The starting design is a 124-residue nanobody that lies across the strands and an adjoining loop of its target, a Streptomyces RiPP that is the substrate of an ATP-grasp enzyme. All structures here are models, and every effect on binding is an estimate that no experiment has checked.

Target: MISHVTIDQRDVTYDPRAEQAALPVTIHHRDGVTQPSVLVMDPGQMELYAIQLEQAIAKRKASREAVVR

Starting nanobody: QVQLQESGGGLVQAGGSLKLSCTASGLTSSIYYMGWFRQIARKKREFVASIWTTSGITNYLDSVKGRFIISRDDAKNTLYLQMNSLKPEDTAVYYCAAIARFSSGYGIYVFPYWGQGTQVTVSS

Folding the sequences together gives this model.
Amino acid sequence: MISHVTIDQRDVTYDPRAEQAALPVTIHHRDGVTQPSVLVMDPGQMELYAIQLEQAIAKRKASREAVVR
Amino acid sequence: QVQLQESGGGLVQAGGSLKLSCTASGLTSSIYYMGWFRQIARKKREFVASIWTTSGITNYLDSVKGRFIISRDDAKNTLYLQMNSLKPEDTAVYYCAAIARFSSGYGIYVFPYWGQGTQVTVSS
């Protein structure tokens, strides 16, 4: 049973012939087994995920500013 | 439908070199991404290097950058790992792995195809 997925600390690569990027990830199972994996993205998904991550960063910033004031 | 077989492992002194080979057979035209992994007994497999078979674009584990070189001979369906400046901590069973393109161009892909492994032992 899958527990979670982590992103590996390696650079993303992009293959212009396939028009795909590979982001190395690791699948973690509840029993401690791990599987090396790759998140494959096309250009539209790369742009979408960048927007989603920027939204998360903005929400964190807003939360920290609310605490400090 | 893809079979992988590694060769080229052995015993070598620290500072030495080895070249590993991985020959692919079966439906090899579907292979789009290949890599080398290594494993010390009872530990998880560690990524070493990868290559896109279409473009030759590579990725490396930081600790092997500048020492290891992944390459591929398309005509022979053979993946290579040139290992230079070997250190005792490089001692492991080395595995070749491959991903075939299935249907869509996106999502999380596990490596369905693995070789049997080849032992590399680096002595002090």

Residues are numbered sequentially along each chain, not by an antibody scheme. The nanobody's CDR2 meets the target between Asp11 and Ala22, while CDR3 pairs backbone to backbone with the strand carrying target Val38 and Val40. Framework residues Phe37 and Trp114 rest against target Pro36. Each mutant is built from, and compared with, the best design so far, called the parent.

## Positions 55 and 99

Ser55→Asn + Ile99→Asp gives a poorer predicted binder. In the parent, CDR2's Ser55 hydrogen-bonds to target Asp15, and CDR3's Ile99 only grazes target Val38. Asn may be too long for that bond, or Asp may bring charge too near a hydrophobic patch. The mutant has no reliable pose to settle the question.

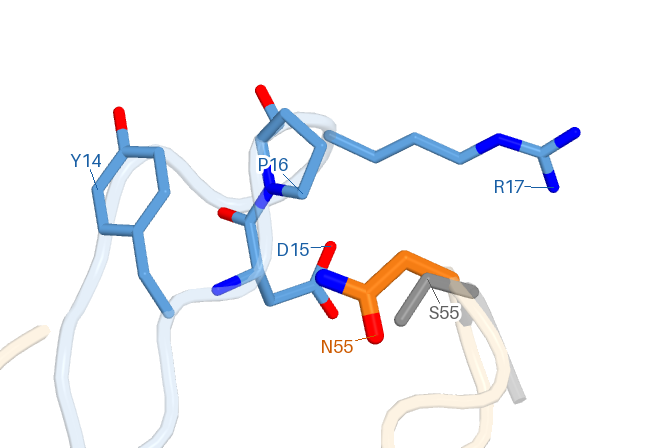
Ser55→Asn on the parent's pose near target Asp15 and Arg17, with the old side chain gray, the new one orange and target residues blue. These views use one predicted model apiece and draw its polar contacts as dashes; the discussion ignores those that don't recur across predictions.

## Position 109

Tyr109→Gln leaves predicted affinity about the same, and the parent stays. This CDR3 tyrosine pairs its backbone with target Val38 and lays its ring on Val40. Gln could keep the backbone bond, which may explain the tolerance, though its pose is too uncertain to confirm this.

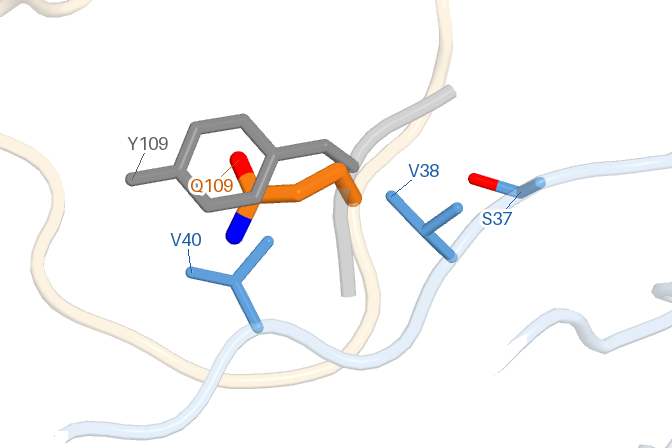
Tyr109→Gln beside target Ser37, Val38 and Val40.

## Positions 109 and 111

Tyr109→Lys + Phe111→Met is disfavored by the calculation. The parent's rings cover target Val40 and Pro36, respectively, and both give way to flexible chains, one of them charged. Poorer cover of this nonpolar surface is a plausible cause, but no dependable pose emerges.

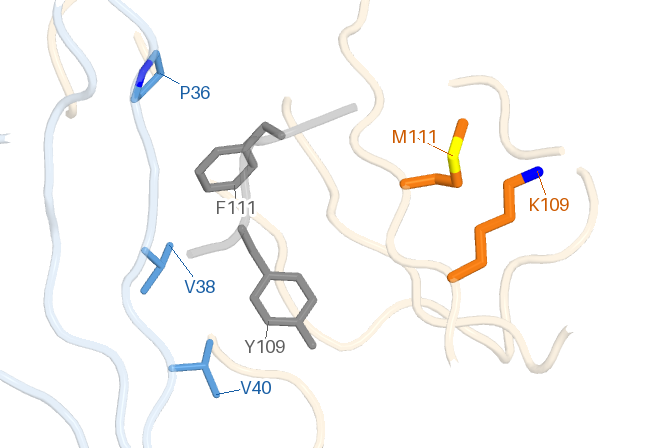
Tyr109→Lys + Phe111→Met on the parent's pose, with target Pro36, Val38 and Val40.

## Positions 57 and 110

With Ile57→Thr + Val110→Thr, predicted affinity is much higher, and this mutant becomes the parent. CDR2's Ile57 only skims the target from Thr13 to Pro16, whereas Thr57 settles against Thr13. In CDR3, Thr110 stays as loosely placed as valine was, near target Gln35 and Ser37.

Nearby, nanobody Trp52 gains packing on target Ala18, Thr54 gains packing on Arg17, and the Ser55 backbone bonds to Asp15. Threonine keeps the branched shape of the old residues while adding a hydroxyl, which may suit these partly polar edges. Neither mutation is tested alone, so the credit belongs to the pair.

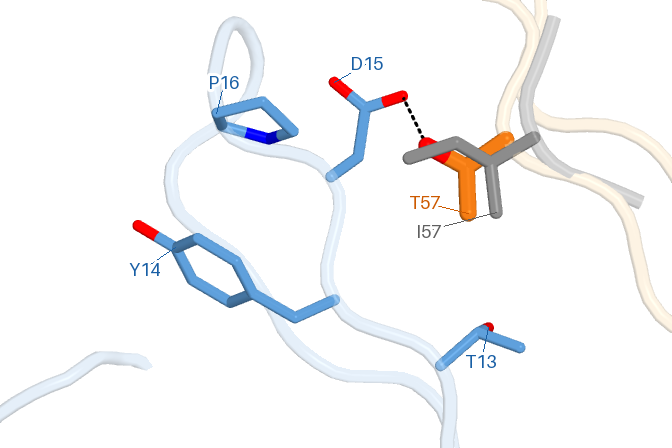
Ile57→Thr beside target Thr13, Tyr14, Asp15 and Pro16.

## Positions 33 and 54

Tyr33→Gly + Thr54→Ile makes a far poorer predicted binder, with no trustworthy pose. Glycine removes the CDR1 ring that spans target Ala22 and Val38. Isoleucine lacks the hydroxyl with which CDR2's Thr54 bonds to target Asp15. Either loss could account for the result.

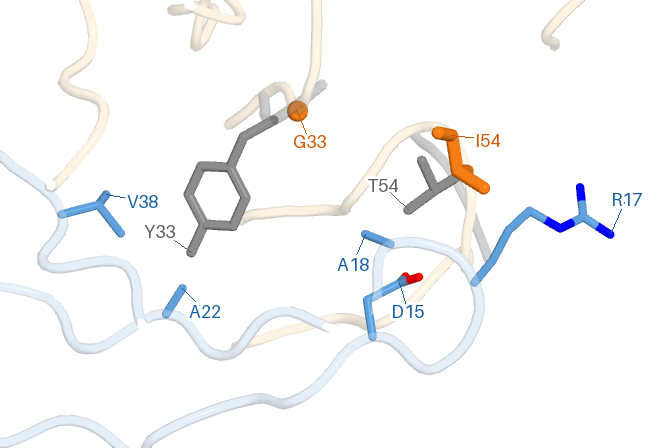
Thr54→Ile + Tyr33→Gly on the parent's pose, with target Asp15, Arg17, Ala22 and Val38.

## Positions 52 and 107

The calculation strongly disfavors Trp52→Gln + Gly107→Glu. In the parent, CDR2's Trp52 hydrogen-bonds to target Thr13 and packs against Asp15, Ala18, Gln20, Ala21 and Ala22, a surface too broad for Gln to cover. CDR3's Gly107 pairs with the backbone of target Val40, where Glu might be crowded. The mutant cannot be placed with confidence, so both explanations are inferences.

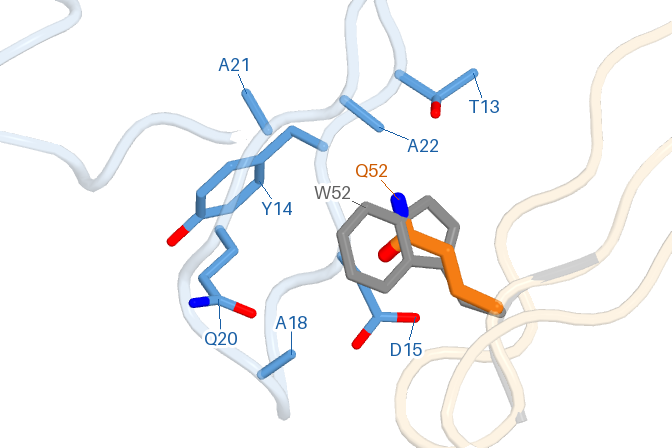
Trp52→Gln on the parent's pose, among target Thr13, Asp15, Gln20 and Ala22.

## Positions 52 and 59

For Trp52→Thr + Asn59→Tyr, predicted affinity is much lower and the pose is unresolved. Threonine would leave most of the tryptophan's site empty. Meanwhile, a bulky ring replaces CDR2's Asn59, which bonds to the backbone of target Asp11 and leans on Thr13. The two effects cannot be separated.

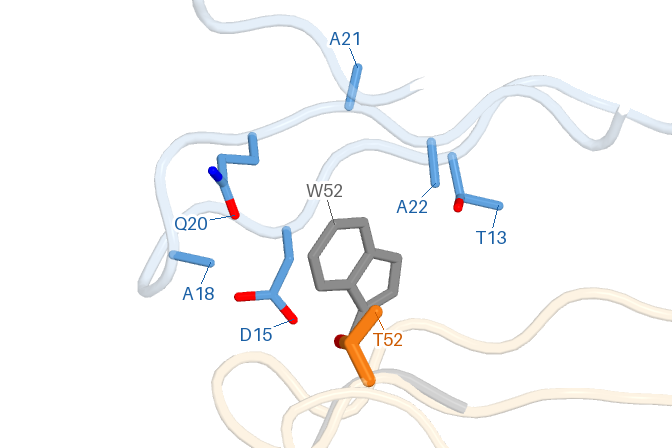
Trp52→Thr on the parent's pose, with target Thr13, Ala18, Ala21 and Ala22.

## Position 57

Thr57→Arg is heavily disfavored by the calculation. The parent's threonine sits against target Thr13, and although Asp15 lies nearby as a possible salt-bridge partner, the arginine mutant finds no convincing pose. This spot seems to prefer a compact side chain to a long, charged one.

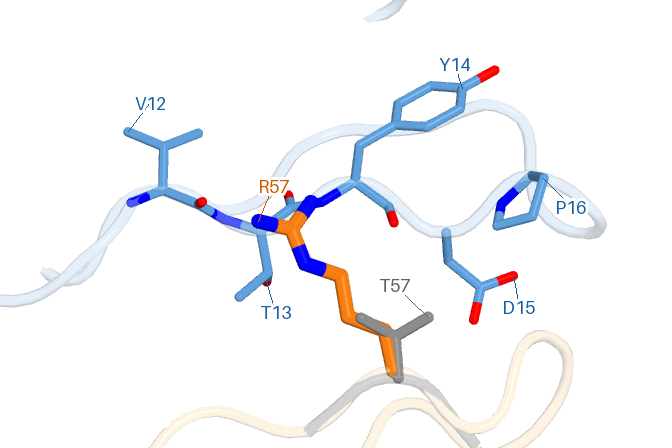
Thr57→Arg on the parent's pose, along the target from Val12 to Pro16.

## Positions 107 and 111

Gly107→Ala + Phe111→Val is a much poorer predicted binder, and its placement is uncertain. Alanine adds a methyl and restricts the backbone where the nanobody pairs with target Val40. Valine shortens a side chain that, in this parent, spreads over target Pro36, Ser37 and Val38. Either could unsettle CDR3.

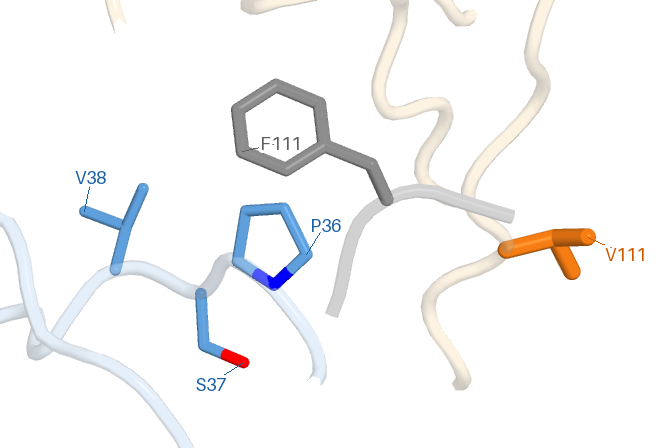
Phe111→Val on the parent's pose, facing target Pro36, Ser37 and Val38.

## Position 106

Tyr106→Asp sends predicted affinity sharply lower. The parent's CDR3 tyrosine lies against target Met41 and the helix residue Gln45. Asp removes that contact and brings a negative charge toward the methionine and nearby target Asp42. Without a reliable pose, this mutant alone cannot show whether the lost ring or the new side chain is responsible.

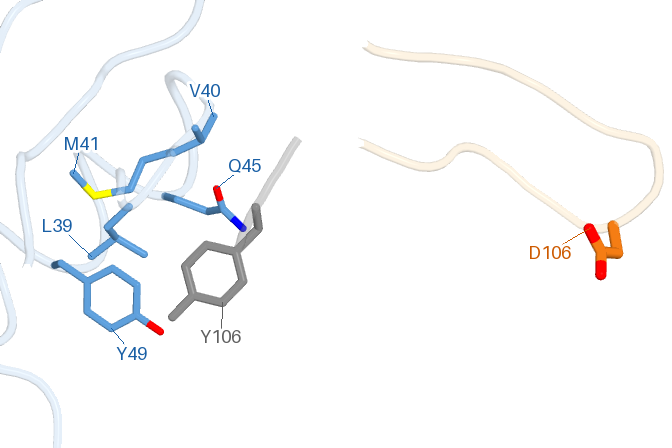
Tyr106→Asp on the parent's pose, near target Met41, Gln45 and Tyr49.

## Positions 106 and 109

Tyr106→Arg + Tyr109→Ser also yields a far poorer predicted binder, lacking a credible pose. Arg puts a long, charged chain by target Met41 and Gln45, and Ser is too short to cover Val40 as tyrosine does. Gln was tolerated at 109 in an earlier parent, but that does not clear serine.

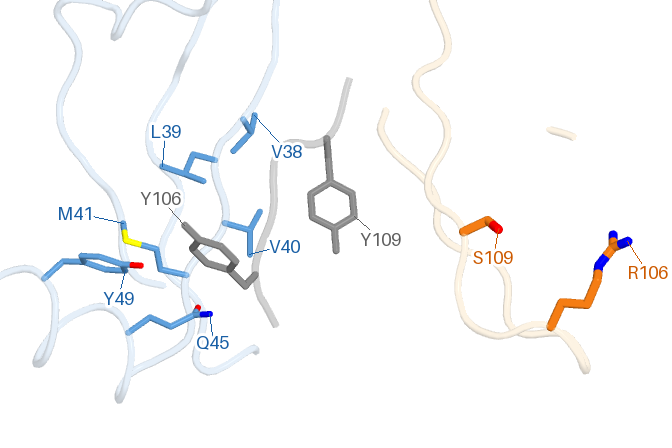
Tyr106→Arg + Tyr109→Ser on the parent's pose, with target Val38, Val40, Met41 and Gln45.

## Position 111

Under Phe111→Lys, predicted affinity is far lower. A flat ring lying on target Pro36, Ser37 and Val38 becomes a flexible chain with a charged tip. The model cannot place this mutant reliably, but lysine is presumably a poor match for such a largely nonpolar patch.

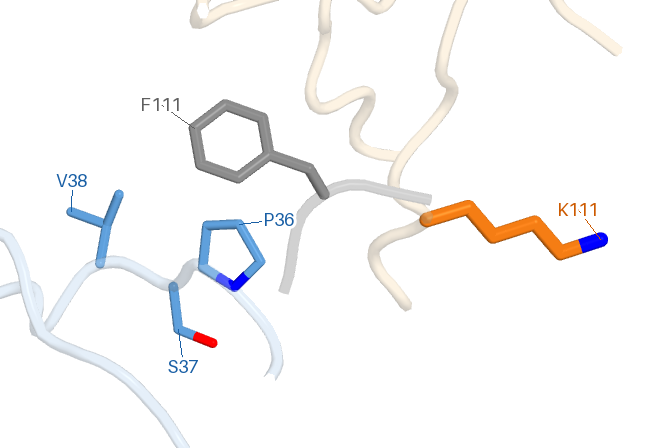
Phe111→Lys on the parent's pose, opposite target Pro36, Ser37 and Val38.

## Position 111 again

Phe111→Leu is strongly disfavored by the calculation too, and its pose is equally unclear. Leucine preserves hydrophobicity, so that property alone appears insufficient. Aromatic rings stack well on proline, and target Pro36 may need the broad, flat face that Leu, Lys, Val and Met all lack.

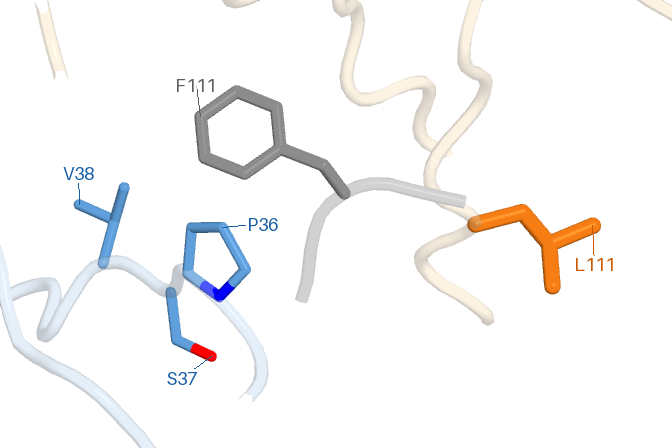
Phe111→Leu on the parent's pose, next to target Pro36, Ser37 and Val38.

## Positions 52 and 106

Trp52→Met + Tyr106→Gln produces a much poorer predicted binder with no firm pose. Methionine is hydrophobic but lacks both the breadth of tryptophan and its hydrogen-bond donor for target Thr13. Gln replaces the ring beside target Met41 and Gln45. Every Trp52 replacement has fared badly, although always alongside another mutation.

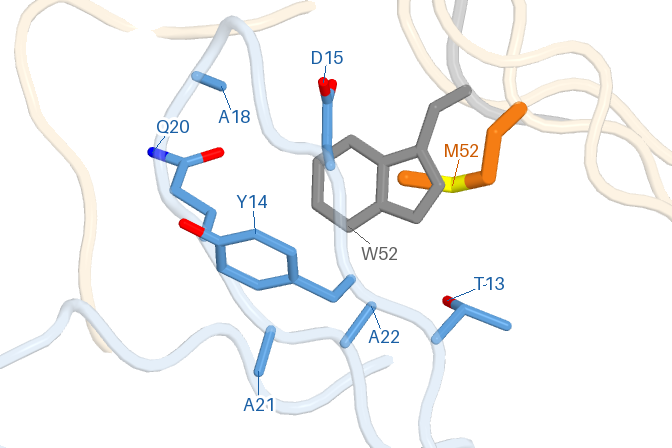
Trp52→Met amid target Thr13, Asp15, Ala18, Gln20 and Ala22.

## Position 106 again

Tyr106→Gly is a better predicted binder and becomes the parent. The packing on target Met41 and Gln45 disappears, leaving glycine in only faint contact with Val40, Asp42 and Gln45. However, the backbone of neighboring nanobody Gly105 gains a hydrogen bond to target Gln45.

The ring is therefore dispensable, which suggests that the earlier trouble with Asp came from the side chain introduced. Glycine may let the loop bend toward the helix in a way that Tyr, Asp, Arg and Gln do not.

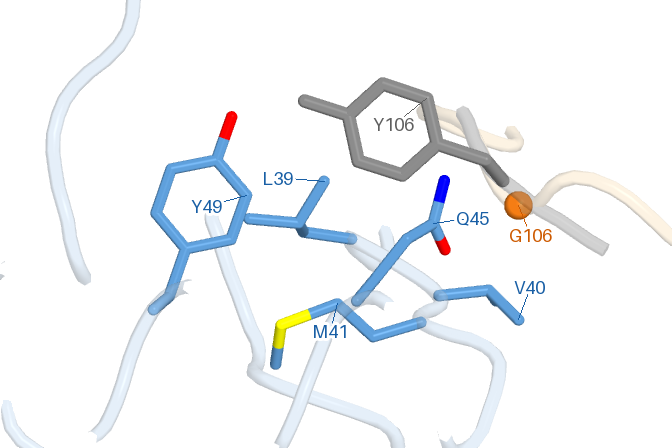
Tyr106→Gly near target Val40, Met41 and Gln45.

## Positions 54 and 112

The calculation favors Thr54→Ser + Pro112→Asp, and both mutations are kept. Ser54 preserves the hydrogen bond to target Asp15 and the packing on Arg17, and adds a backbone bond to Arg17. CDR3 position 112 makes no lasting target contact as either residue.

Next to it, though, nanobody Thr110 now packs on target Gln35 and bonds to Ser37, while Phe111 pairs its backbone with Pro36. In exchange, nanobody Ser103 loses its backbone bond to target Gln20, and Gly105 loses those to Asp42 and Gln45. Removing the rigid proline may let strand pairing extend, but the pair is only tested together.

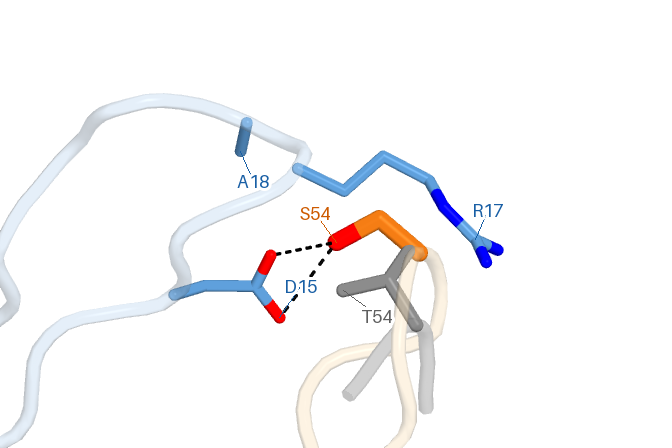
Thr54→Ser beside target Asp15, Arg17 and Ala18.

## What the target wants

The best design carries Thr54→Ser + Ile57→Thr + Tyr106→Gly + Val110→Thr + Pro112→Asp. It is a far better predicted binder than the start, and its interface is modeled with confidence.

Final nanobody: QVQLQESGGGLVQAGGSLKLSCTASGLTSSIYYMGWFRQIARKKREFVASIWTSSGTTNYLDSVKGRFIISRDDAKNTLYLQMNSLKPEDTAVYYCAAIARFSSGGGIYTFDYWGQGTQVTVSS

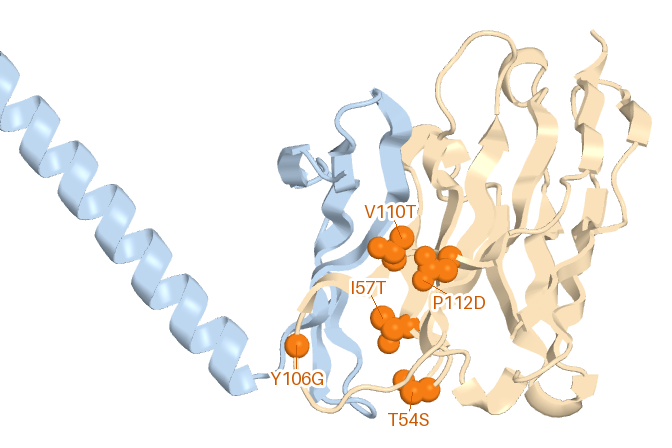
The final complex, with the target pale blue, the nanobody pale orange and side chains that differ from the start as orange spheres.

In CDR2, the predictions favor a broad tryptophan at 52, bonded to target Thr13, with small polar neighbors: Ser54 and Ser55 for target Asp15, a compact Thr57, and Asn59 for the Asp11 backbone. CDR1 adds Tyr32, bonded to target Gln20, and Tyr33 across Ala22 and Val38.

In CDR3, they favor backbone pairing of nanobody residues 107, 109 and 111 with target Val40, Val38 and Pro36. That arrangement goes with glycines at 106 and 107, a hydrophobic Ile108 against target Val5, Ile27 and Leu39, a hydroxyl at 110 for Ser37, and phenylalanine at 111 on Pro36. Position 109 appears more forgiving, at least toward Gln.

The clearest things to avoid, each disfavored by the calculation on its own, are Arg at 57, Asp at 106, and Lys or Leu at 111. Shrinking Trp52 or adding a side chain at 107 also looks risky, although that evidence comes only from paired mutations.